Reading a nanobody interface on an excinuclease ABC subunit C fragment

The surface in question is a shallow patch where a strand, a helix and the chain's tail end meet. It is greasy in the middle, with charged side chains of both signs around it. It belongs to excinuclease ABC subunit C from Bacteroidota, a protein of bacterial DNA repair; the chain shown may be only one of its domains. The binder is a nanobody, a single antibody domain of 113 residues. Both chains are numbered sequentially from their first residue.

Target sequence: MFSTYIIYSQTADKYYVGSSSNPEDRLKKHRNKNKGFTNQASDWEFVFQKSFEDKSHALSYEREIKSWKSRKKIEKLIVESAKISG

Starting binder sequence: QVQLVESGGGLVQPGRSLRLSCAASGYPVSSKINAWYRQAPGKQRELVASIFPDGNTFYADSVKGRFTISRDNGKNTVYLQMNSLKPEDTAVYYCNVIHTDYWGQGTQVTVSS

Co-folded model of the target and the binder:
């Protein structure tokens, strides 16, 4: 099981898109400011996750989201995923 | 510790207005995706409106043009202005942070002649 996820940092005012078999463990690493894009903040929080049966589908979905280069499309995705709760 | 407390619900006639408030504590409302959901009897809880940290807003089709979500960062409060209310807007309205378990207790809105 692999997941595509989106995290948001208020201090950076940015979204980051990634994939992992263990999104919670990845979030801890993002918050530790070790390397990469998410190094600029420590207040990252999940705002979207979607699970896939295999890594290939999760990575493909991550690439699709990144290819949008659009904050508005990311926010629309988040809203669509939250339409029904309960 | 996050808390969300809704208020401002009530019984109103069709065509009237109500303003709901969600007082938040434990996080700045500007840092998260704040939302209003509603649940009518026998129905699933549905997303009504959301406001993102950057100020962008989104609405369910059934409320577009009638409802407005906003926030006051100084009071750490999220609002839902509900105009031109209809009987089908009758529901319990909940404040939420999207993709979290943080929910308020709900406030009843009843629109009836």
């Amino acid at each position: 099981m692999f997941s595509t996820y989106i995290i948001y940092s208020q201090t950076a005012d940015k979204y980051y898109v990634g994939s992992s078999s263990n999104p919670e463990d990845r979030l801890k690493k993002h918050r530790n400011k070790n390397k990469g894009f998410t190094n600029q903040a420590s207040d990252w929080e999940f705002v979207f996750q979607k699970s896939f049966e295999d890594k290939s589908h999760a990575l493909s979905y991550e690439r699709e989201i990144k290819s949008w280069k659009s904050r508005k499309k990311i926010e629309k995705l988040i809203v669509e995923s939250a339409k029904i709760s309960g | 510790q996050v808390q969300l407390v809704e208020s401002g619900g009530g019984l109103v006639q069709p065509g009237r207005s109500l303003r709901l408030s969600c007082a938040a504590s434990g996080y700045p409302v500007s840092s998260k995706i704040n939302a209003w959901y509603r649940q009518a009897p026998g129905k699933q809880r549905e997303l009504v409106a959301s406001i993102f940290p950057d100020g962008n807003t989104f609405y369910a089709d059934s409320v577009k043009g009638r409802f407005t979500i906003s926030r006051d960062n100084g009071k750490n409060t999220v609002y839902l202005q509900m105009n031109s209310l209809k009987p089908e807007d009758t529901a319990v309205y909940y404040c939420n942070v999207i993709h979290t378990d943080y929910w308020g207790q709900g406030t009843q809105v009843t629109v009836s002649s």

On the target, Val47, Ile78, Val79 and Ala82 supply the greasy centre, while Asp13, Glu45, Arg71 and Glu75 supply charge. In the starting binder, Ile33 rests on target Val47 and Ile78, and Phe52 and Phe58 cover the helix around Glu75 and Val79. Binder Lys32 pairs with target Glu45, binder Asp54 pairs with target Arg71, and binder His99 sits against target Val47 and Phe48.

Structures and outcomes here are all computed: they express how good an interface is expected to be, and no experiment stands behind them.

Each mutant below is built on the incumbent, the best design so far. The starting binder is the first incumbent.

Problem: Assess whether S30N+D54K damages predicted binding to the target.

Solution: It doesn't; predicted binding improves, and the mutant becomes the incumbent. Ser30 hardly meets target Gln10, whereas Asn30 hydrogen-bonds to it through its backbone. Asp54 pairs with target Arg71 but sits near the like charge of target Glu75; Lys54 pairs with target Asp13 instead. Escaping that repulsion may help, though the two swaps come together and neither can be credited alone.

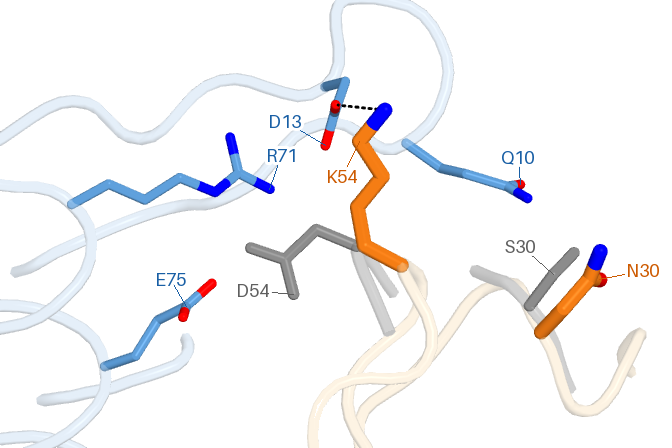
S30N and D54K, with the old side chains in gray, the new ones in orange and target Gln10, Asp13, Arg71 and Glu75 in blue. The close-ups each come from a single predicted structure, whose polar contacts are dashed; a bond that most other predictions lack is treated as absent in the text.

Problem: Where does the H99E mutant land relative to the incumbent?

Solution: Far below it, by prediction, so the incumbent stays. His99 lies against target Phe46, Val47 and Phe48; Glu99 keeps only Val47. Elsewhere, binder Tyr37 loses target Ser85, and binder Leu47 loses its contact with Ala82 and its backbone hydrogen bond with Lys83. Perhaps the charged Glu99 finds no polar partner here to repay the lost packing.

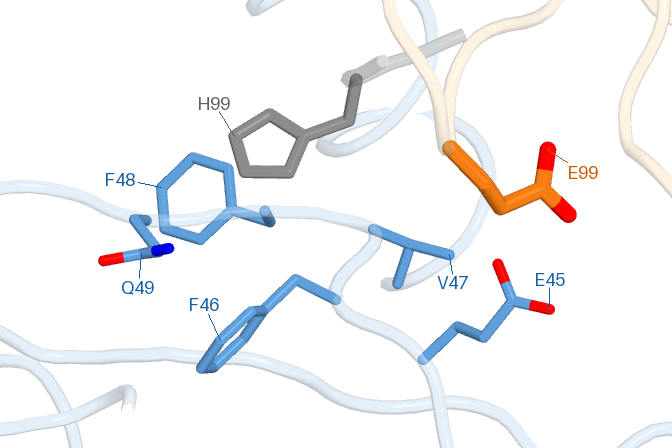
H99E beside target Glu45, Phe46, Val47, Phe48 and Gln49.

Problem: Suppose N30M+I33E+F52Y were introduced into the binder. What would happen to its binding?

Solution: It would probably weaken greatly, and the incumbent stands. The incumbent has Asn30's backbone bonded to target Gln10, Ile33 on target Val47, and Phe52 on target Glu75, Ile78 and Val79. The model finds no placement it trusts for the mutant, so there are no new contacts to read. A charged Glu33 facing greasy Val47 is a likely contributor, but the three swaps aren't separated.

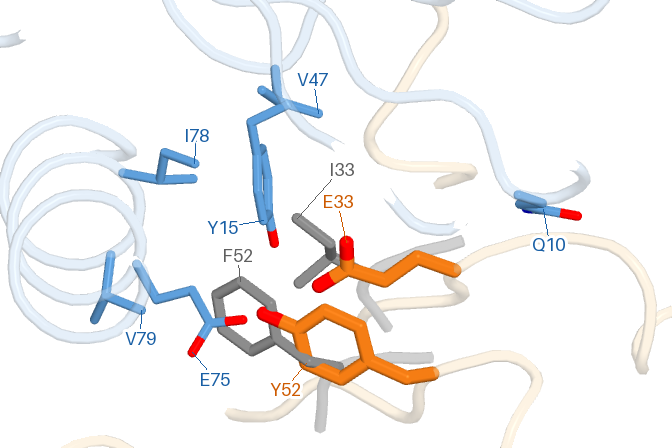
I33E and F52Y, with target Gln10, Tyr15, Val47, Glu75, Ile78 and Val79.

Problem: If the binder carried F52R+F58Y, would its predicted binding to the target get stronger?

Solution: No, it would weaken instead, and by a wide margin; the incumbent is unchanged. Phe52 covers target Glu75, Ile78 and Val79, and Phe58 covers target Glu75, Lys76 and Val79. With both replaced, the predicted pose is unreliable. Arg52 could in principle pair with Glu75, but its charge probably suits Ile78 and Val79 poorly. Tyr58's share remains unknown.

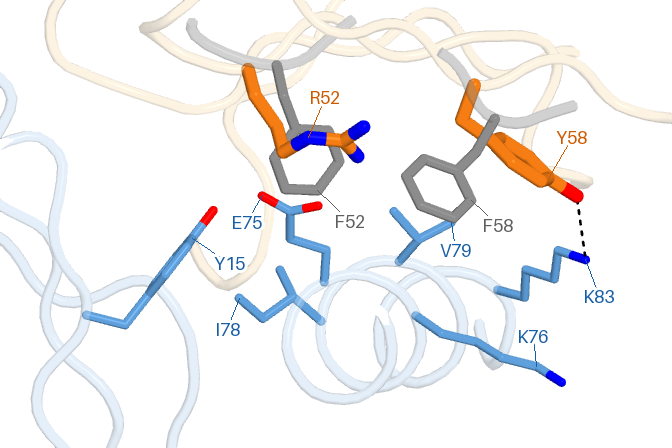
F52R and F58Y, with target Tyr15, Glu75, Lys76, Ile78, Val79 and Lys83.

Problem: Assess whether S31D+F58L damages predicted binding to the target.

Solution: It does; predicted binding suffers badly, and the incumbent holds. Asp31 gains a hydrogen bond to target Gln10 where Ser31 only packs. Leu58 keeps target Glu75 and Lys76 but loses Val79. Farther off, binder Tyr37 lets go of target Ala82 and Ser85, and binder Gln44 of target Ile84. Leucine, smaller than phenylalanine and without its ring, may cover the helix less well, though Asp31 could share the blame.

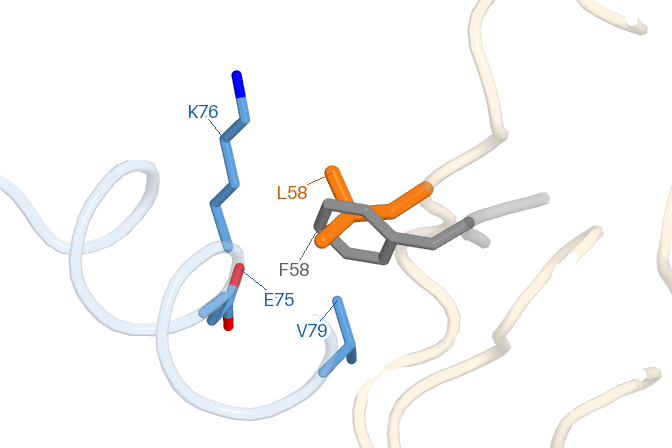
F58L beside target Glu75, Lys76 and Val79.

Problem: Where does the F52Y+N56D mutant land relative to the incumbent?

Solution: Well below it, according to the prediction, so nothing is carried forward. Phe52 packs on target Glu75, Ile78 and Val79, while Asn56 hydrogen-bonds to Glu75. The mutant has no dependable pose. Asp56 would bring a negative charge towards the negative Glu75, a plausible source of trouble, but Tyr52 arrives with it.

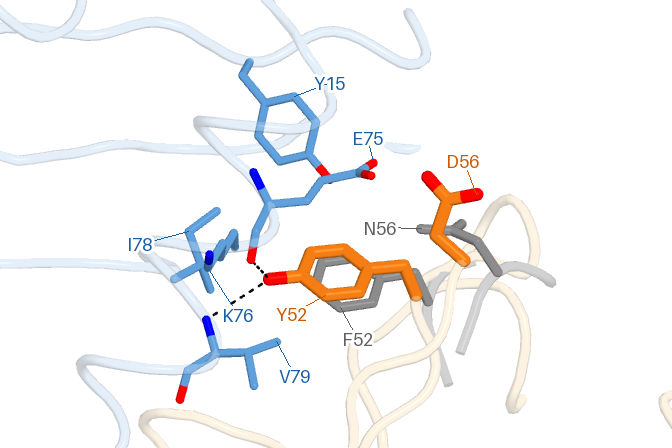
F52Y and N56D, with target Tyr15, Glu75, Lys76, Ile78 and Val79.

Problem: Suppose N30V+I33V+S50K were introduced into the binder. What would happen to its binding?

Solution: It would likely become much weaker, and the incumbent remains. Asn30's backbone bond to target Gln10 and Ile33's packing on target Val47 are the contacts at stake; Ser50 just grazes target Val79. Again the model commits to no pose. One possible factor is Lys50, which would put a charge beside greasy Val79, but the swaps can't be told apart.

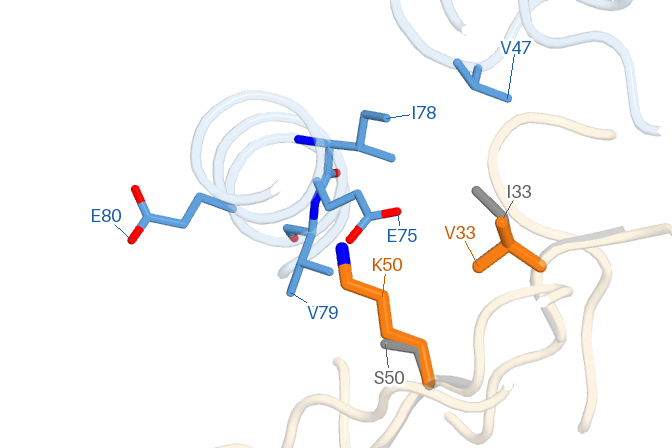
I33V and S50K, the mutant laid onto the earlier design's pose, with target Val47, Glu75, Ile78, Val79 and Glu80.

Problem: If the binder carried N30K+S31D+I33L, would its predicted binding to the target get stronger?

Solution: No, it would be far weaker, and the incumbent keeps its place. Lys30 has no lasting contact with the target, so the bond to target Gln10 from position 30 is gone, though Asp31 still packs there. Leu33 gives up target Val47 and only brushes Ile78. Leucine is about as greasy as isoleucine, so side-chain shape may matter here, but three swaps share the result.

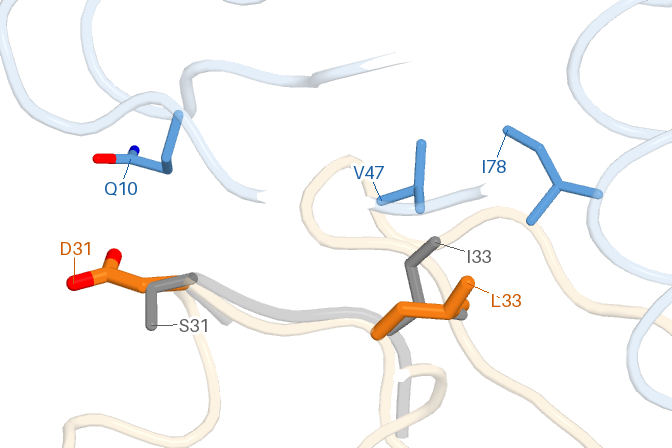
S31D and I33L, with target Gln10, Val47 and Ile78.

Problem: Assess whether K32H+F52N+F58I damages predicted binding to the target.

Solution: It does, severely by prediction, and the incumbent stays. His32 meets target Glu45 as faintly as Lys32 did. Asn52 hydrogen-bonds to target Glu75 but loses Ile78 and Val79. Ile58 swaps target Val79 for Lys72. Binder Ile98 gains Ile78 and Val79, yet binder Ile33 loses Val47, and Tyr37 trades its bond to Ala82's backbone for one to Val79's and leaves Ser85. Small, polar Asn52 is probably a poor stand-in for a greasy ring, though it isn't tested alone.

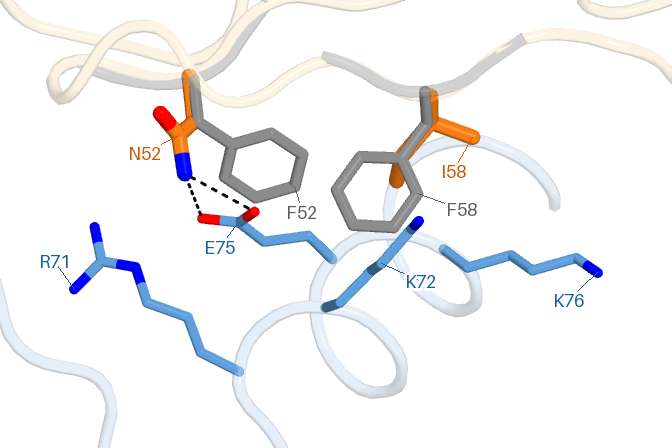
F52N and F58I, the old binder laid onto the new pose, with target Arg71, Lys72, Glu75 and Lys76.

Problem: Where does the K54R mutant land relative to the incumbent?

Solution: Above it, by prediction, and Arg54 is carried forward in a new incumbent. Both side chains pair with target Asp13. Lys54 also packs on Asp13, while Arg54 packs on target Arg71 despite the like charge. Arginine's broad, flat end may let it lie against Arg71 while still serving Asp13. This swap stands alone, so the gain is its own.

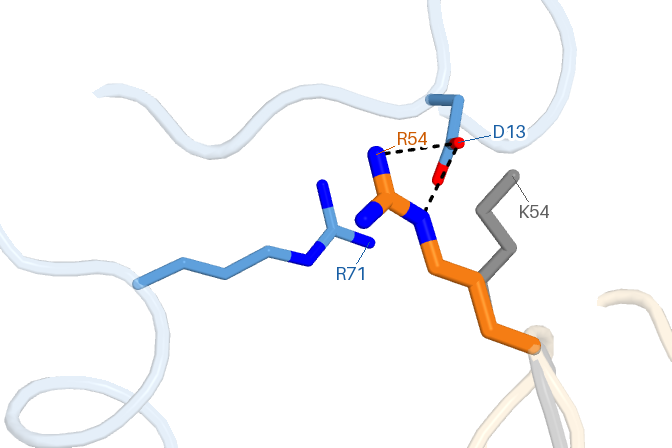
K54R beside target Asp13 and Arg71.

Problem: Suppose S31Y+K32R were introduced into the binder. What would happen to its binding?

Solution: Probably little change at all, so the incumbent stays without these swaps. Tyr31 packs on target Gln10, as Ser31 does. Arg32 packs on target Glu45, which Lys32 scarcely reaches. The contacts don't explain why this closer approach brings no predicted gain.

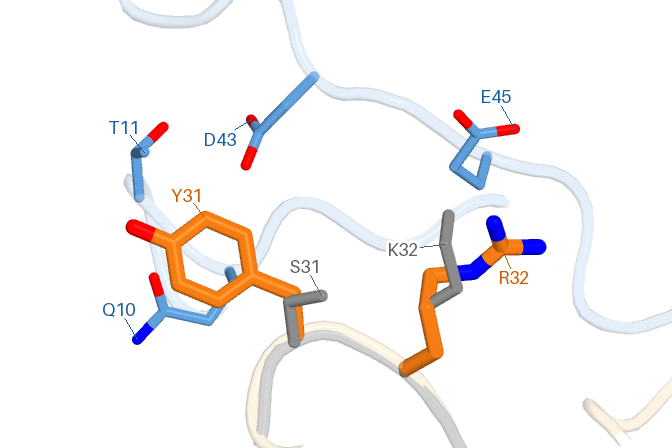
S31Y and K32R, with target Gln10, Thr11, Asp43 and Glu45.

Problem: If the binder carried K32V+S50D+H99K, would its predicted binding to the target get stronger?

Solution: No, it would weaken sharply instead, and the incumbent is kept. There, His99 packs on target Phe46, Val47, Phe48 and Gln49, while Lys32 and Ser50 have only light contacts with Glu45 and Val79. The mutant's pose can't be trusted. Val32 removes a positive charge near the negative Glu45, which may hurt, but the other two swaps could matter as much.

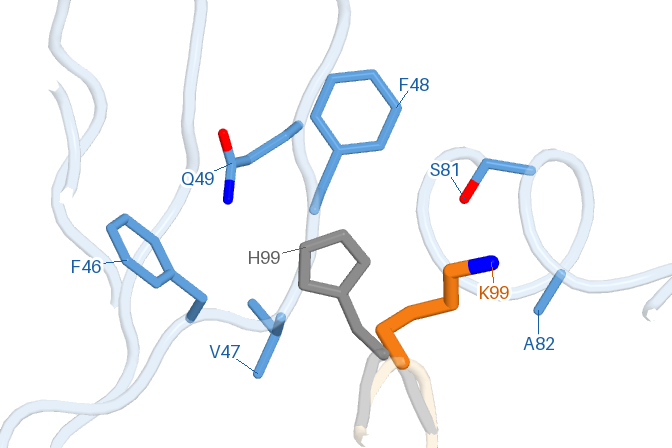
H99K, the mutant laid onto the earlier design's pose, with target Phe46, Val47, Phe48, Gln49, Ser81 and Ala82.

Problem: Assess whether S31Y+K32R+H99E damages predicted binding to the target.

Solution: It doesn't; predicted binding improves, and all three swaps enter the new incumbent. Tyr31 adds a hydrogen bond to its packing on target Gln10, and Arg32 forms a salt bridge with target Glu45. Glu99 keeps all four of His99's neighbours, Phe46 to Gln49, and its side chain bonds to Gln49's backbone. Binder Tyr37 moves from target Ser85 to Gly86, while Gln44 and Arg45 lose their contacts with Ile84 and Ser85. S31Y+K32R alone changed little, so Glu99 seems to tip the balance here, perhaps because it now has a polar partner. In the earlier Lys54 background, without Tyr31 and Arg32, it did great harm.

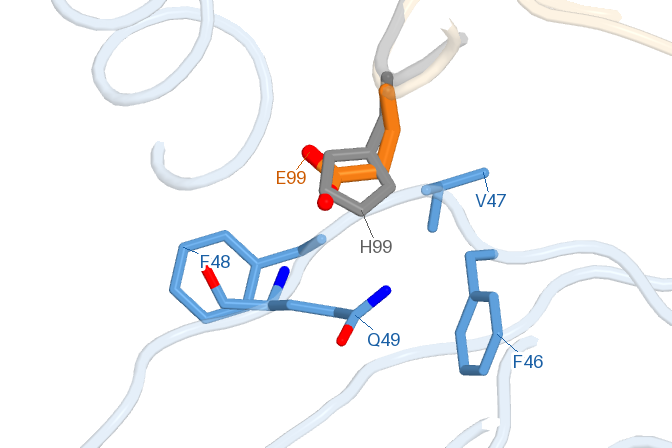
H99E beside target Phe46, Val47, Phe48 and Gln49.

Problem: Where does the R54N+I98L mutant land relative to the incumbent?

Solution: Far below it in the prediction, so the incumbent stands. Asn54 bonds to target Glu75 but abandons Asp13 and Arg71. Leu98 still packs on target Ala82, as Ile98 does. The uncharged Asn54 can't form a salt bridge with Asp13, a likely cost, although Leu98 isn't cleared.

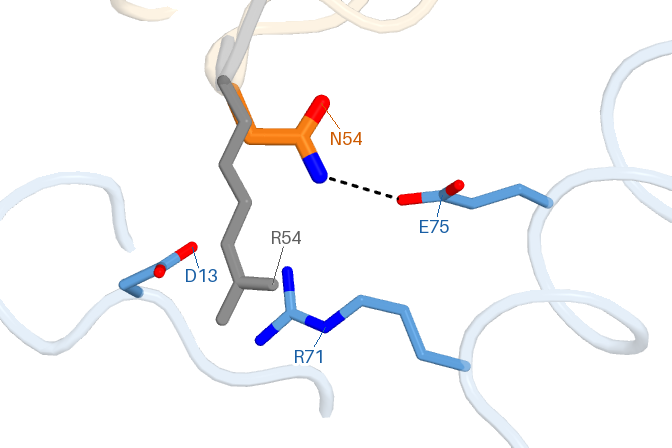
R54N beside target Asp13, Arg71 and Glu75.

Problem: Suppose R32Y+R54K+I98E were introduced into the binder. What would happen to its binding?

Solution: It would probably weaken a great deal, and the incumbent remains. Arg32 pairs with target Glu45, Arg54 with target Asp13, and Ile98 packs on target Ala82. No believable pose emerges for the mutant. Tyr32 has no positive charge to offer Glu45, which may contribute, but the result belongs to all three swaps.

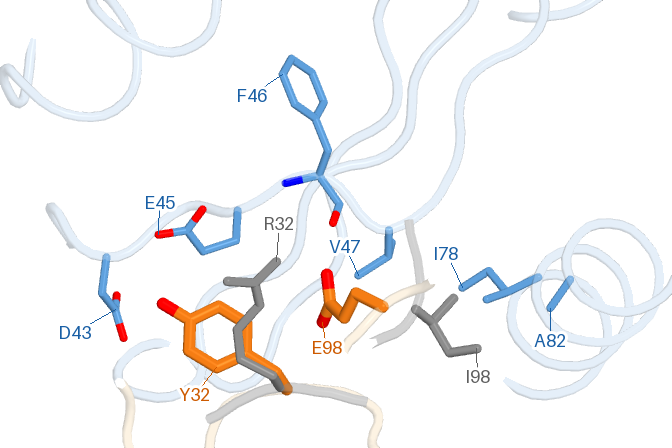
R32Y and I98E, the mutant laid onto the earlier design's pose, with target Asp43, Glu45, Phe46, Val47, Ile78 and Ala82.

Problem: If the binder carried Y31L+R32K+I33M, would its predicted binding to the target get stronger?

Solution: No, it would be much weaker, and the incumbent stays. Leu31 packs on target Gln10 without Tyr31's hydrogen bond. Lys32 drops target Glu45 and merely skims Gln10. Met33 keeps Val47 and Ile78 and adds target Tyr8 and Tyr15, and binder Phe58 gains Lys76. Binder Glu99, however, keeps only Val47. The extra packing probably can't repay the lost polar contacts, though no single swap is isolated.

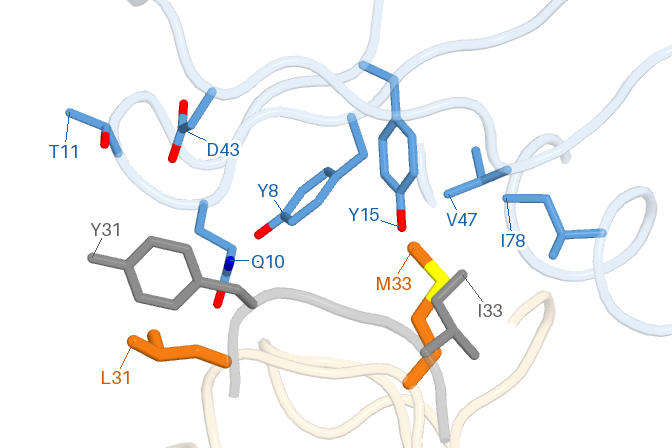
Y31L and I33M, with target Tyr8, Gln10, Thr11, Tyr15, Asp43, Val47 and Ile78.

The best design overall is therefore the S31Y+K32R+H99E mutant, which also carries Asn30 and Arg54. It is predicted to bind far better than the starting binder.

Final binder sequence: QVQLVESGGGLVQPGRSLRLSCAASGYPVNYRINAWYRQAPGKQRELVASIFPRGNTFYADSVKGRFTISRDNGKNTVYLQMNSLKPEDTAVYYCNVIETDYWGQGTQVTVSS

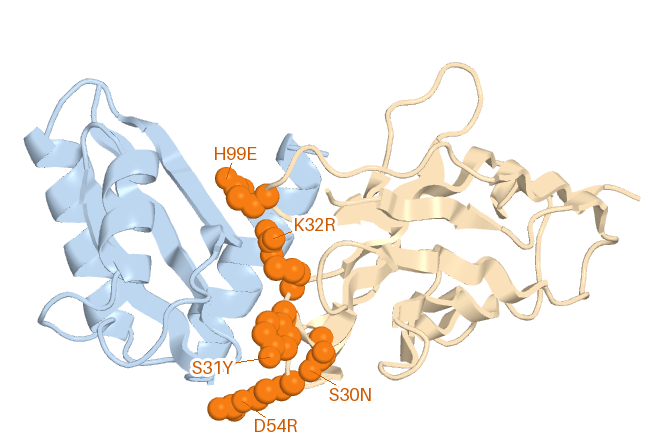
The whole final complex, target in pale blue and binder in pale orange, with the side chains that differ from the start as orange spheres.

What does this target want from a binder? The predictions favor a greasy core with well-placed charges around it. Binder positions 33, 52 and 58 carry that core, facing target Val47, Ile78, Val79 and the helix at Glu75. Isoleucine at 33 and phenylalanine at 52 and 58 are the safe choices: every mutant that changes them falls far back, though always with other swaps alongside. Ile98, on target Ala82, is best kept for the same reason and with the same doubt.

Position 54 wants a long, positive side chain for target Asp13. Arginine beats lysine in a direct comparison, while aspartate and asparagine appear only in weaker designs. Position 32 also favors a positive charge, facing target Glu45; histidine, valine and tyrosine there all occur in mutants that fail together with other swaps. At position 31, tyrosine suits target Gln10, while aspartate and leucine appear only in losing combinations.

Position 99 depends on its surroundings. Glutamate is favored alongside Tyr31, Arg32 and Arg54, where it reaches the backbone of target Gln49, but not in the earlier background. Finally, the predictions give no support for a charge at position 50 or for aspartate at 56 near target Glu75, though neither is tested alone.